Q: The target is the chi subunit of DNA polymerase III from Pseudomonadota, or possibly one domain of it: MTRIDFYLLGDGAAGGMNLAACRLTDKAFRLGHRIYILATDAEHSRGLDQLLWTFSAGSFIPHALNSDAADAQLPVLVGHDDPPAVHADVLITLAARVPECFPRFQRVAEVVGNSDVDKHQARERFRFYRERGCELHTHNL

The starting design is an 87-residue minibinder: DLELYEIKAAKLKKIRGMTGNLPMARFLLLKLIKVMVDLIDSDELREIARRAVENRDEPDFVERYSNELIEFVERLVRRERRRRAAQ

A model of the two together, with the target as the first chain:
């Protein structure tokens, strides 16, 4: 049974969803997890890939785009398509829809923007997970 | 820009320290070079990047090019500090 953690950005949260995703990735990486970060599209994936290099001097997160990592040996991959099977510890998702692959992960971190549309879509995803019996938690950032 | 240059120097130093996994270090260094070229408009950096790509299979690749890039970034840091001190 997959655990789902919703991370809700407050008004004025510095760096928005992308920086929150990077910080969550660093935390999960330091715990030894293999992580997939799900972005909305290829451009968003490239932006996150670059931000992981620059967001913090105190972090070092070996990572690549899923499209660049043929054998999936890196602990962290970023993409907008299906993850490799071995990246099954933590899914960090910024996508609007629940990915079909979510049951393969031990944990899903849902990063939720602070617009009314983002909150509405997140409530729909929360209901989707709840109806499937997932363990649900909510965190305010 | 000073904080971003210092962050890049820190990442380069971490890659330089990956003496126990040179294939991974090589891959990560090439990726970071691409990121740096995209973010820093510098003919010197583009030349370092060109030589790095050409010599990526050399046994001392990680040591040589991480050191060159660290020196380049540290020069940028010193220049920026002098510029701020003059304001």
């Amino acid at each position: 049974m997959t655990r789902i953690d919703f991370y809700l950005l407050g008004d004025g949260a510095a760096g928005g969803m992308n920086l929150a995703a990077c910080r969550l990735t660093d935390k999960a990486f330091r715990l030894g997890h293999r992580i997939y970060i799900l972005a909305t599209d290829a451009e968003h994936s490239r932006g996150l890939d670059q931000l992981l290099w620059t967001f913090s001097a105190g972090s070092f997160i070996p990572h690549a785009l899923n499209s660049d990592a043929a054998d999936a040996q890196l602990p962290v991959l970023v993409g907008h398509d299906d993850p490799p099977a071995v990246h099954a510890d933590v899914l960090i998702t910024l996508a609007a829809r629940v990915p079909e692959c979510f049951p393969r992960f031990q944990r899903v971190a849902e990063v939720v923007g602070n617009s009314d549309v983002d909150k509405h879509q997140a409530r729909e995803r929360f209901r989707f997970y709840r109806e499937r019996g997932c363990e649900l938690h909510t965190h305010n950032l | 820009d000073l904080e971003l240059y210092e962050i890049k120097a820190a990442k380069l130093k971490k890659i330089r320290g990956m003496t126990g996994n040179l294939p991974m270090a090589r891959f990560l260094l090439l990726k970071l070079i691409k990121v740096m070229v995209d973010l820093i408009d510098s003919d010197e950096l583009r030349e370092i990047a060109r030589r790095a790509v050409e010599n990526r299979d050399e046994p001392d690749f990680v040591e040589r090019y991480s050191n060159e890039l660290i020196e380049f970034v540290e020069r940028l840091v010193r220049r920026e500090r002098r510029r701020r001190a003059a304001q």

Where on the target does it sit?

A: Its first two helices cover target Trp53 and Thr54, on a helix, the following loop with Ser56, Ala57, Ser59, Phe60 and Pro62, and nearby Ala64, Asp68 and Leu74. These structures and all effects on binding are a prediction model's estimates, not measurements.

Q: Each variant is made from the running best and compared with it, beginning with the starting design. What does binder Lys14→His do?

A: Lys14, in the first helix, rests against target Phe60. The variant ranks lower and is dropped. Histidine still lies on that ring, so the contacts do not explain the loss.

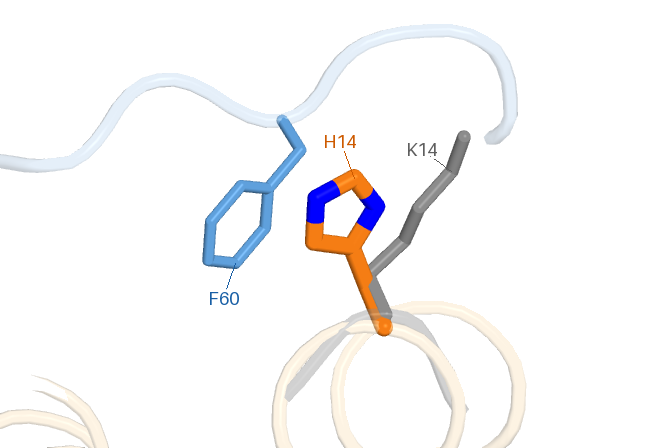
Binder Lys14→His beside target Phe60, with the old side chain gray, the new one orange and the target blue. Dashes in these pictures mark polar contacts in a single prediction; the text goes by what most predictions agree on, which may be fewer bonds.

Q: What about Lys11→Asn with Lys31→Thr?

A: Binder Lys11 lies against target Trp53 and hydrogen-bonds to the Ser56 and Ser59 backbones and the Ser59 side chain. Binder Lys31 forms salt bridges with target Asp49 and Asp68. Computed binding goes down, and the pair is discarded. The model cannot place this variant reliably. Lost polar contacts may be responsible, but neither replacement can be singled out.

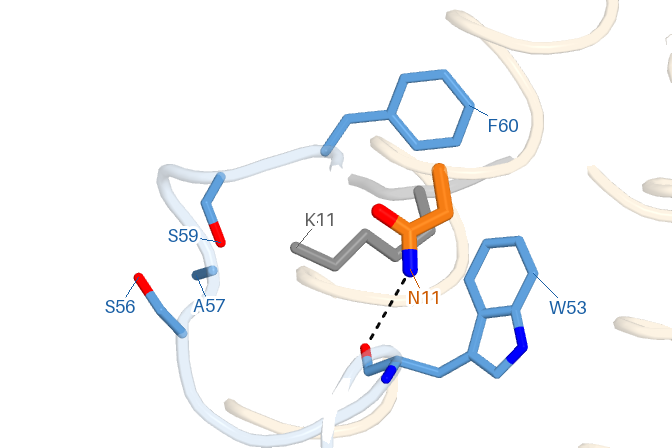
Binder Lys11→Asn with target Trp53, Ser56, Ala57, Ser59 and Phe60.

Q: And Lys14→Pro with Pro23→Glu?

A: Binder Lys14 touches target Phe60, while binder Pro23, in the second helix, has no lasting target contact. The ranking is about level, so the starting design stays. Pro14 still meets Phe60, and Glu23 finds no partner. Binder Ile7 loses target Thr54 and binder Lys11 loses its bond to the Ser59 side chain, apparently at little net cost.

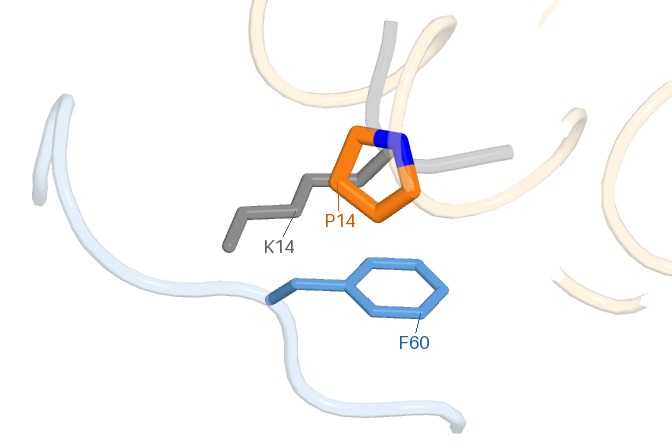
Binder Lys14→Pro next to target Phe60.

Q: How does Leu28→Ala fare?

A: Leu28, in the binder's second helix, nestles against target Trp53 and Pro62. By the model, this variant is far less likely to bind, and leucine stays. No dependable binding arrangement emerges. Alanine's methyl group probably leaves a hollow where leucine covered those nonpolar rings.

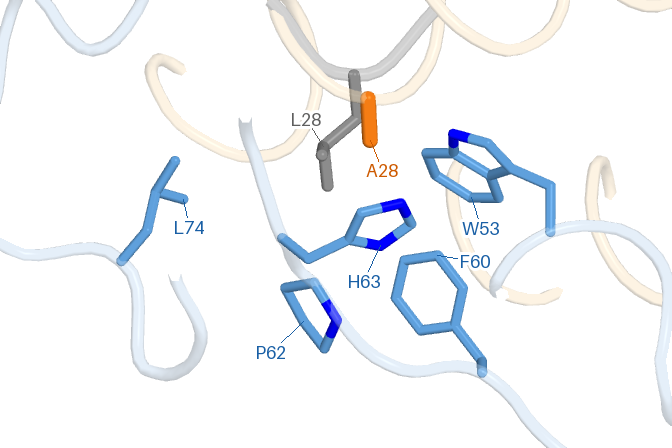
Binder Leu28→Ala among target Trp53, Phe60, Pro62, His63 and Leu74.

Q: What happens with Asn67→Asp?

A: Asn67, in the binder's fourth helix, makes no consistent contact with the target. Computed binding is essentially unchanged, and the replacement is not kept. Aspartate makes none either, which probably explains why the added charge matters little.

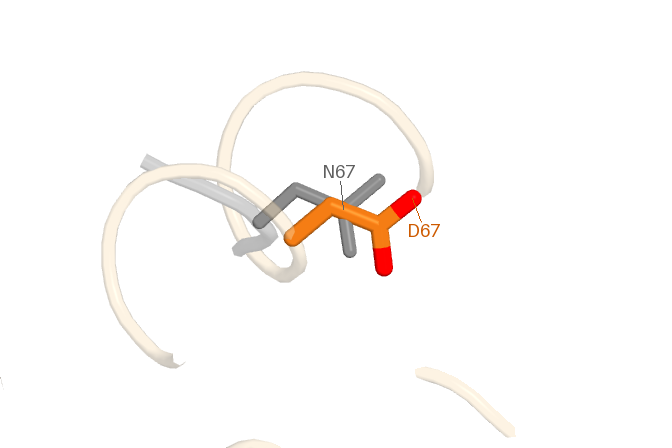
Binder Asn67→Asp, with no target residue close enough to show.

Q: And Leu39→Lys?

A: Binder Leu39, in the second helix, leans on target Gln50. The variant ranks about the same, leaving the running best in place. Lysine only grazes Gln50, while binder Lys31 gains contact with target Ala64. Beside a polar glutamine, a hydrophobic side chain seems optional.

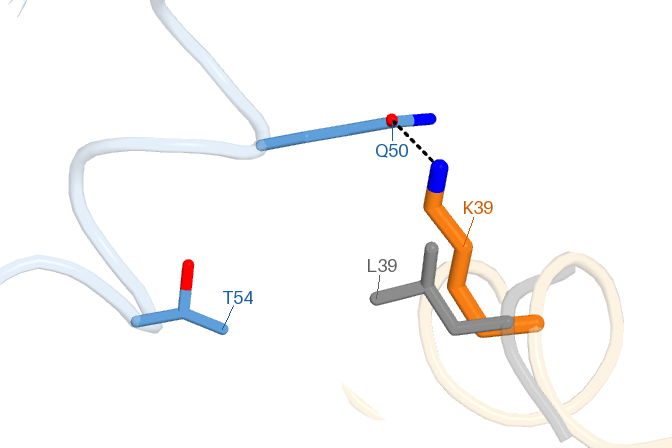
Binder Leu39→Lys near target Gln50 and Thr54.

Q: What does Lys11→Ala do?

A: Binder Lys11 touches target Trp53 and hydrogen-bonds to Ser56 and Ser59. Computed binding holds roughly steady, and lysine is retained. Alanine keeps the Trp53 contact without the hydrogen bonds. Those bonds may be worth little overall, since exposed polar groups can bond to water instead.

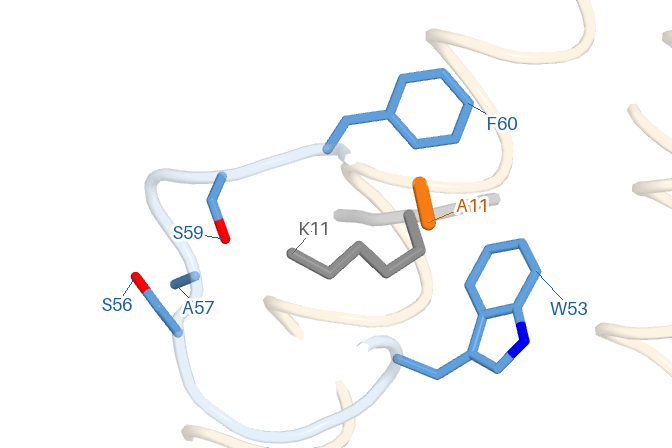
Binder Lys11→Ala with target Trp53, Ser56, Ala57, Ser59 and Phe60.

Q: What about Lys31→Gln?

A: Lys31, in the binder's second helix, pairs with target Asp49 and Asp68. Computed binding goes up sharply, making this the new running best. Glutamine only brushes target Trp53 and Asp68, and binder Lys34 now forms a salt bridge with Asp68. A shorter, neutral side chain may be easier to accommodate here, as salt bridges do not always repay the cost of stripping water from a charge.

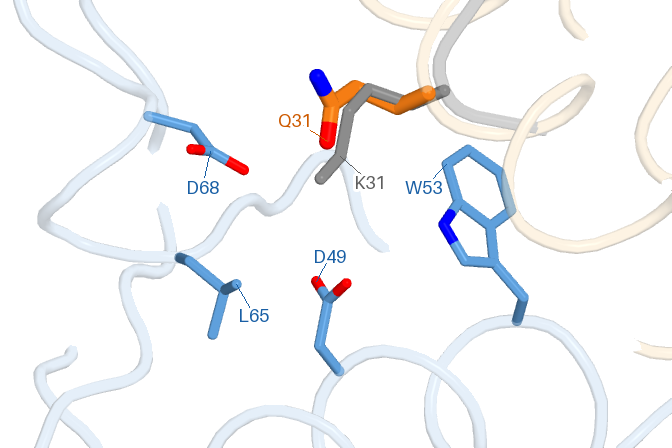
Binder Lys31→Gln with target Asp49, Trp53, Leu65 and Asp68.

Q: With Gln31 carried forward, how does Leu32→Glu fare?

A: Binder Leu32 sits against target Trp53. The replacement is computed to be strongly unfavorable and is rejected. The binder no longer has a well-defined placement, probably because a water-seeking carboxylate is a poor substitute for leucine against the indole ring.

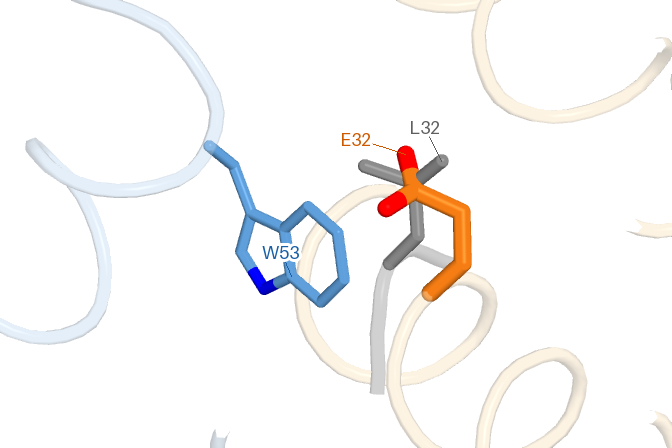
Binder Leu32→Glu beside target Trp53.

Q: And Ala10→Thr?

A: Ala10, in the binder's first helix, just reaches target Ala57. The model finds the variant about as likely to bind, so alanine stays. Threonine's contact is equally faint, suggesting a rim position with room to spare.

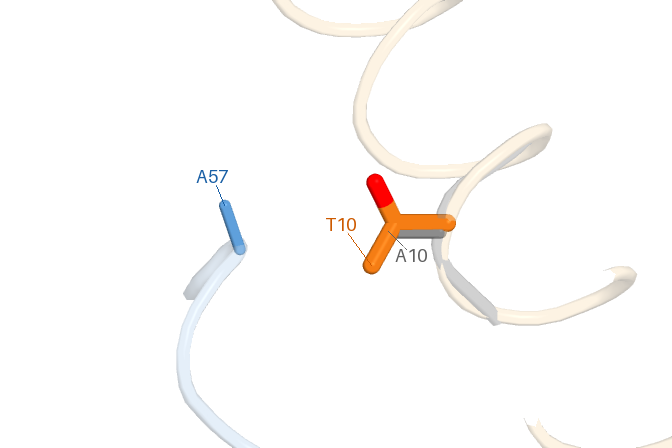
Binder Ala10→Thr next to target Ala57.

Q: What happens with Ile7→Gln and Gln31→Lys together?

A: Binder Ile7 lies across target Thr54, Ser56 and Ala57, while binder Gln31 skims Trp53 and Asp68. The pair ranks far lower and is dropped. Gln7 touches Thr54 and Ala57 and hydrogen-bonds to the Thr54 backbone. Lys31 pairs with target Asp49 and presses on Trp53, His63 and Ala64. Elsewhere in the binder, Lys11 loses its bond to the Ser59 side chain, Ile15 leaves Trp53, and Lys34 loses its salt bridge. Undoing the earlier gain at position 31 could account for the fall, so the effect of Gln7 is unclear.

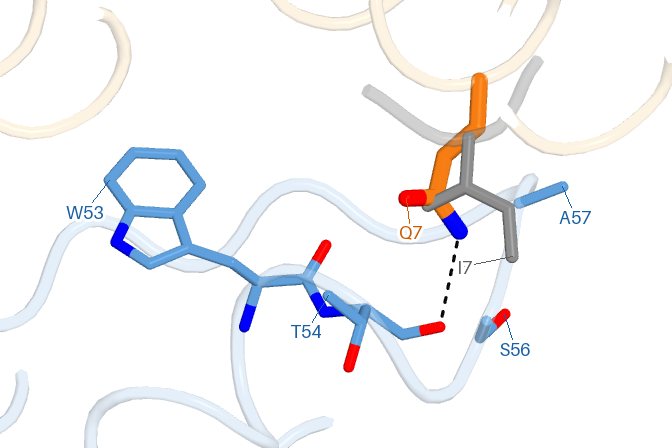
Binder Ile7→Gln with target Trp53, Thr54, Ser56 and Ala57.

Q: What does Leu4→Val do?

A: Leu4, early in the binder's first helix, lightly touches target Thr54. The replacement is computed to be unfavorable, and leucine remains. Valine has no persistent target contact, and the bridge from binder Lys34 to target Asp68 disappears. Shorter reach or valine's weaker preference for helices may be the cause.

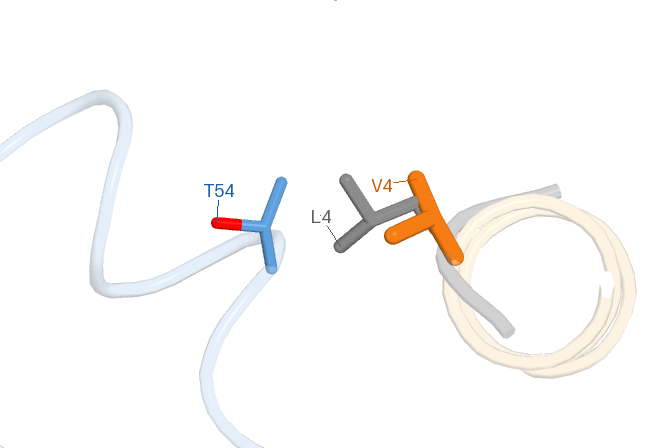
Binder Leu4→Val near target Thr54.

Q: And Phe27→Val?

A: Phe27, in the binder's second helix, covers target Ala64 and Leu74. Computed binding goes down steeply, so phenylalanine is kept. Valine loses Ala64 and scarcely reaches Leu74, while binder Ile7 loses target Ser56. It is probably too small to span this hydrophobic patch.

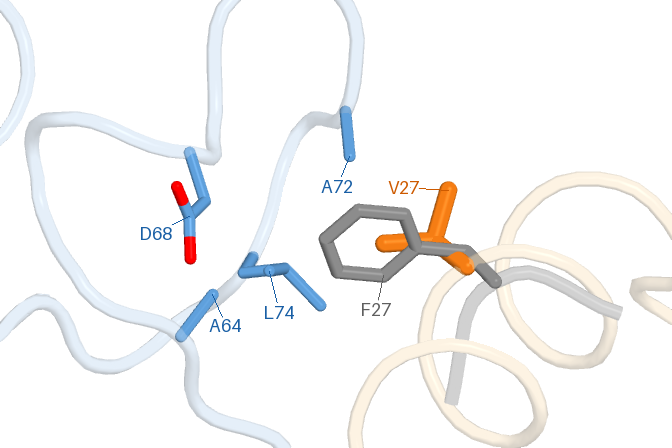
Binder Phe27→Val with target Ala64, Asp68, Ala72 and Leu74.

Q: What about Lys8→Phe with Lys14→His?

A: Binder Lys8 has only a glancing contact with target Thr54, and binder Lys14 rests on Phe60. This variant is more likely to bind, by the model, and becomes the running best. Phe8 settles against Thr54 and His14 stays on Phe60. Binder Leu4 now also packs against Thr54 and binder Leu28 reaches Phe60, although the Lys34 salt bridge is lost. The new phenyl ring may help by covering threonine's methyl group. However, Phe8 is never tried alone, and His14 alone ranks lower in a different background, so the credit stays with the pair.

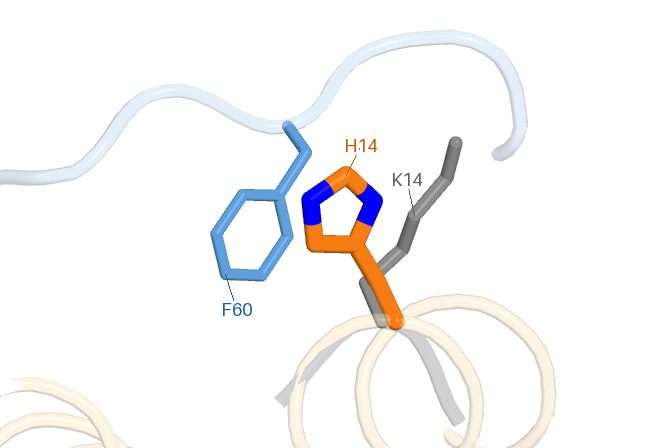
Binder Lys14→His alongside target Phe60.

Q: With both carried forward, what does Glu58→Arg do?

A: Glu58 sits in a binder loop with no regular target partner. The ranking hardly moves, and glutamate stays. Arginine also lacks a partner, so the charge reversal probably goes unfelt at the interface.

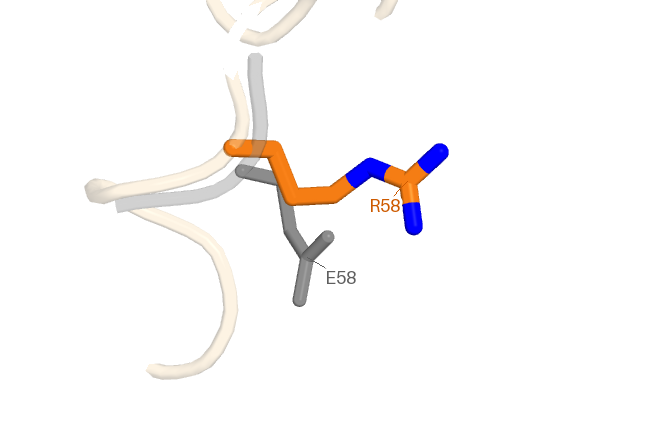
Binder Glu58→Arg, with no target residue near enough to draw.

Q: And Gln31→Trp?

A: Binder Gln31 makes only slight contact with target Trp53 and Asp68. The variant ranks far lower and is set aside. The model finds no convincing placement for it, plausibly because the bulky indole crowds the space beside Trp53.

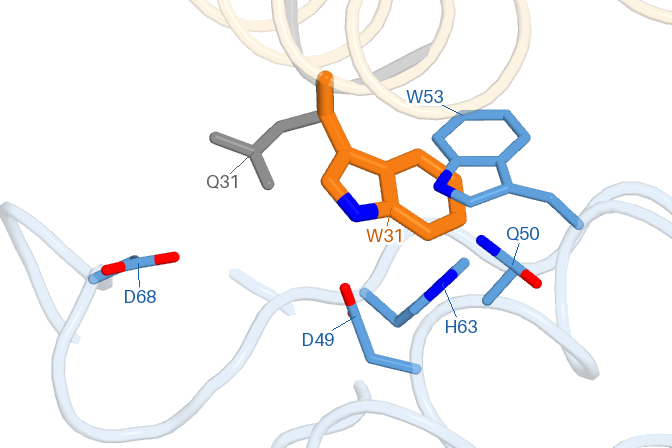
Binder Gln31→Trp, laid onto the earlier design's pose, with target Asp49, Gln50, Trp53, His63 and Asp68.

Q: Which design is best overall?

A: The one carrying Lys8→Phe, Lys14→His and Lys31→Gln, which ranks far higher than the start and has a confidently predicted interface. Its sequence is: DLELYEIFAAKLKHIRGMTGNLPMARFLLLQLIKVMVDLIDSDELREIARRAVENRDEPDFVERYSNELIEFVERLVRRERRRRAAQ

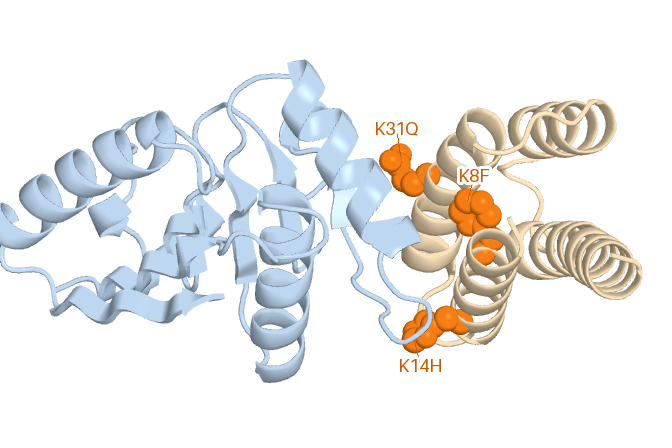
The whole final complex, with the target pale blue, the binder pale orange and side chains that differ from the start as orange spheres.

Q: What does this target want from a binder?

A: The predictions favor hydrophobic cover over target Trp53 and its surroundings. The clearest support is in the binder's second helix: Leu28 against Trp53, Phe60 and Pro62, Leu32 against Trp53, and the large ring of Phe27 across Ala64 and Leu74. At binder position 31, neutral, medium-sized glutamine is preferred to lysine or tryptophan, despite touching little.

In the first helix, they favor Leu4 over valine beside target Thr54, and Phe8 together with His14, facing Thr54 and Phe60 respectively. Binder Ile7, Ile15, Met18, Met24 and Val35 also line the modelled interface, but no variant isolates their roles.

The changes they disfavor most are shrinking binder position 27 or 28, putting an acid at 32, and bringing positive charge or bulk to 31. Positions 10, 11, 39, 58 and 67 each tolerate the single replacement tried. At this site, preserving nonpolar fit appears to matter more to computed binding than preserving any particular hydrogen bond or salt bridge.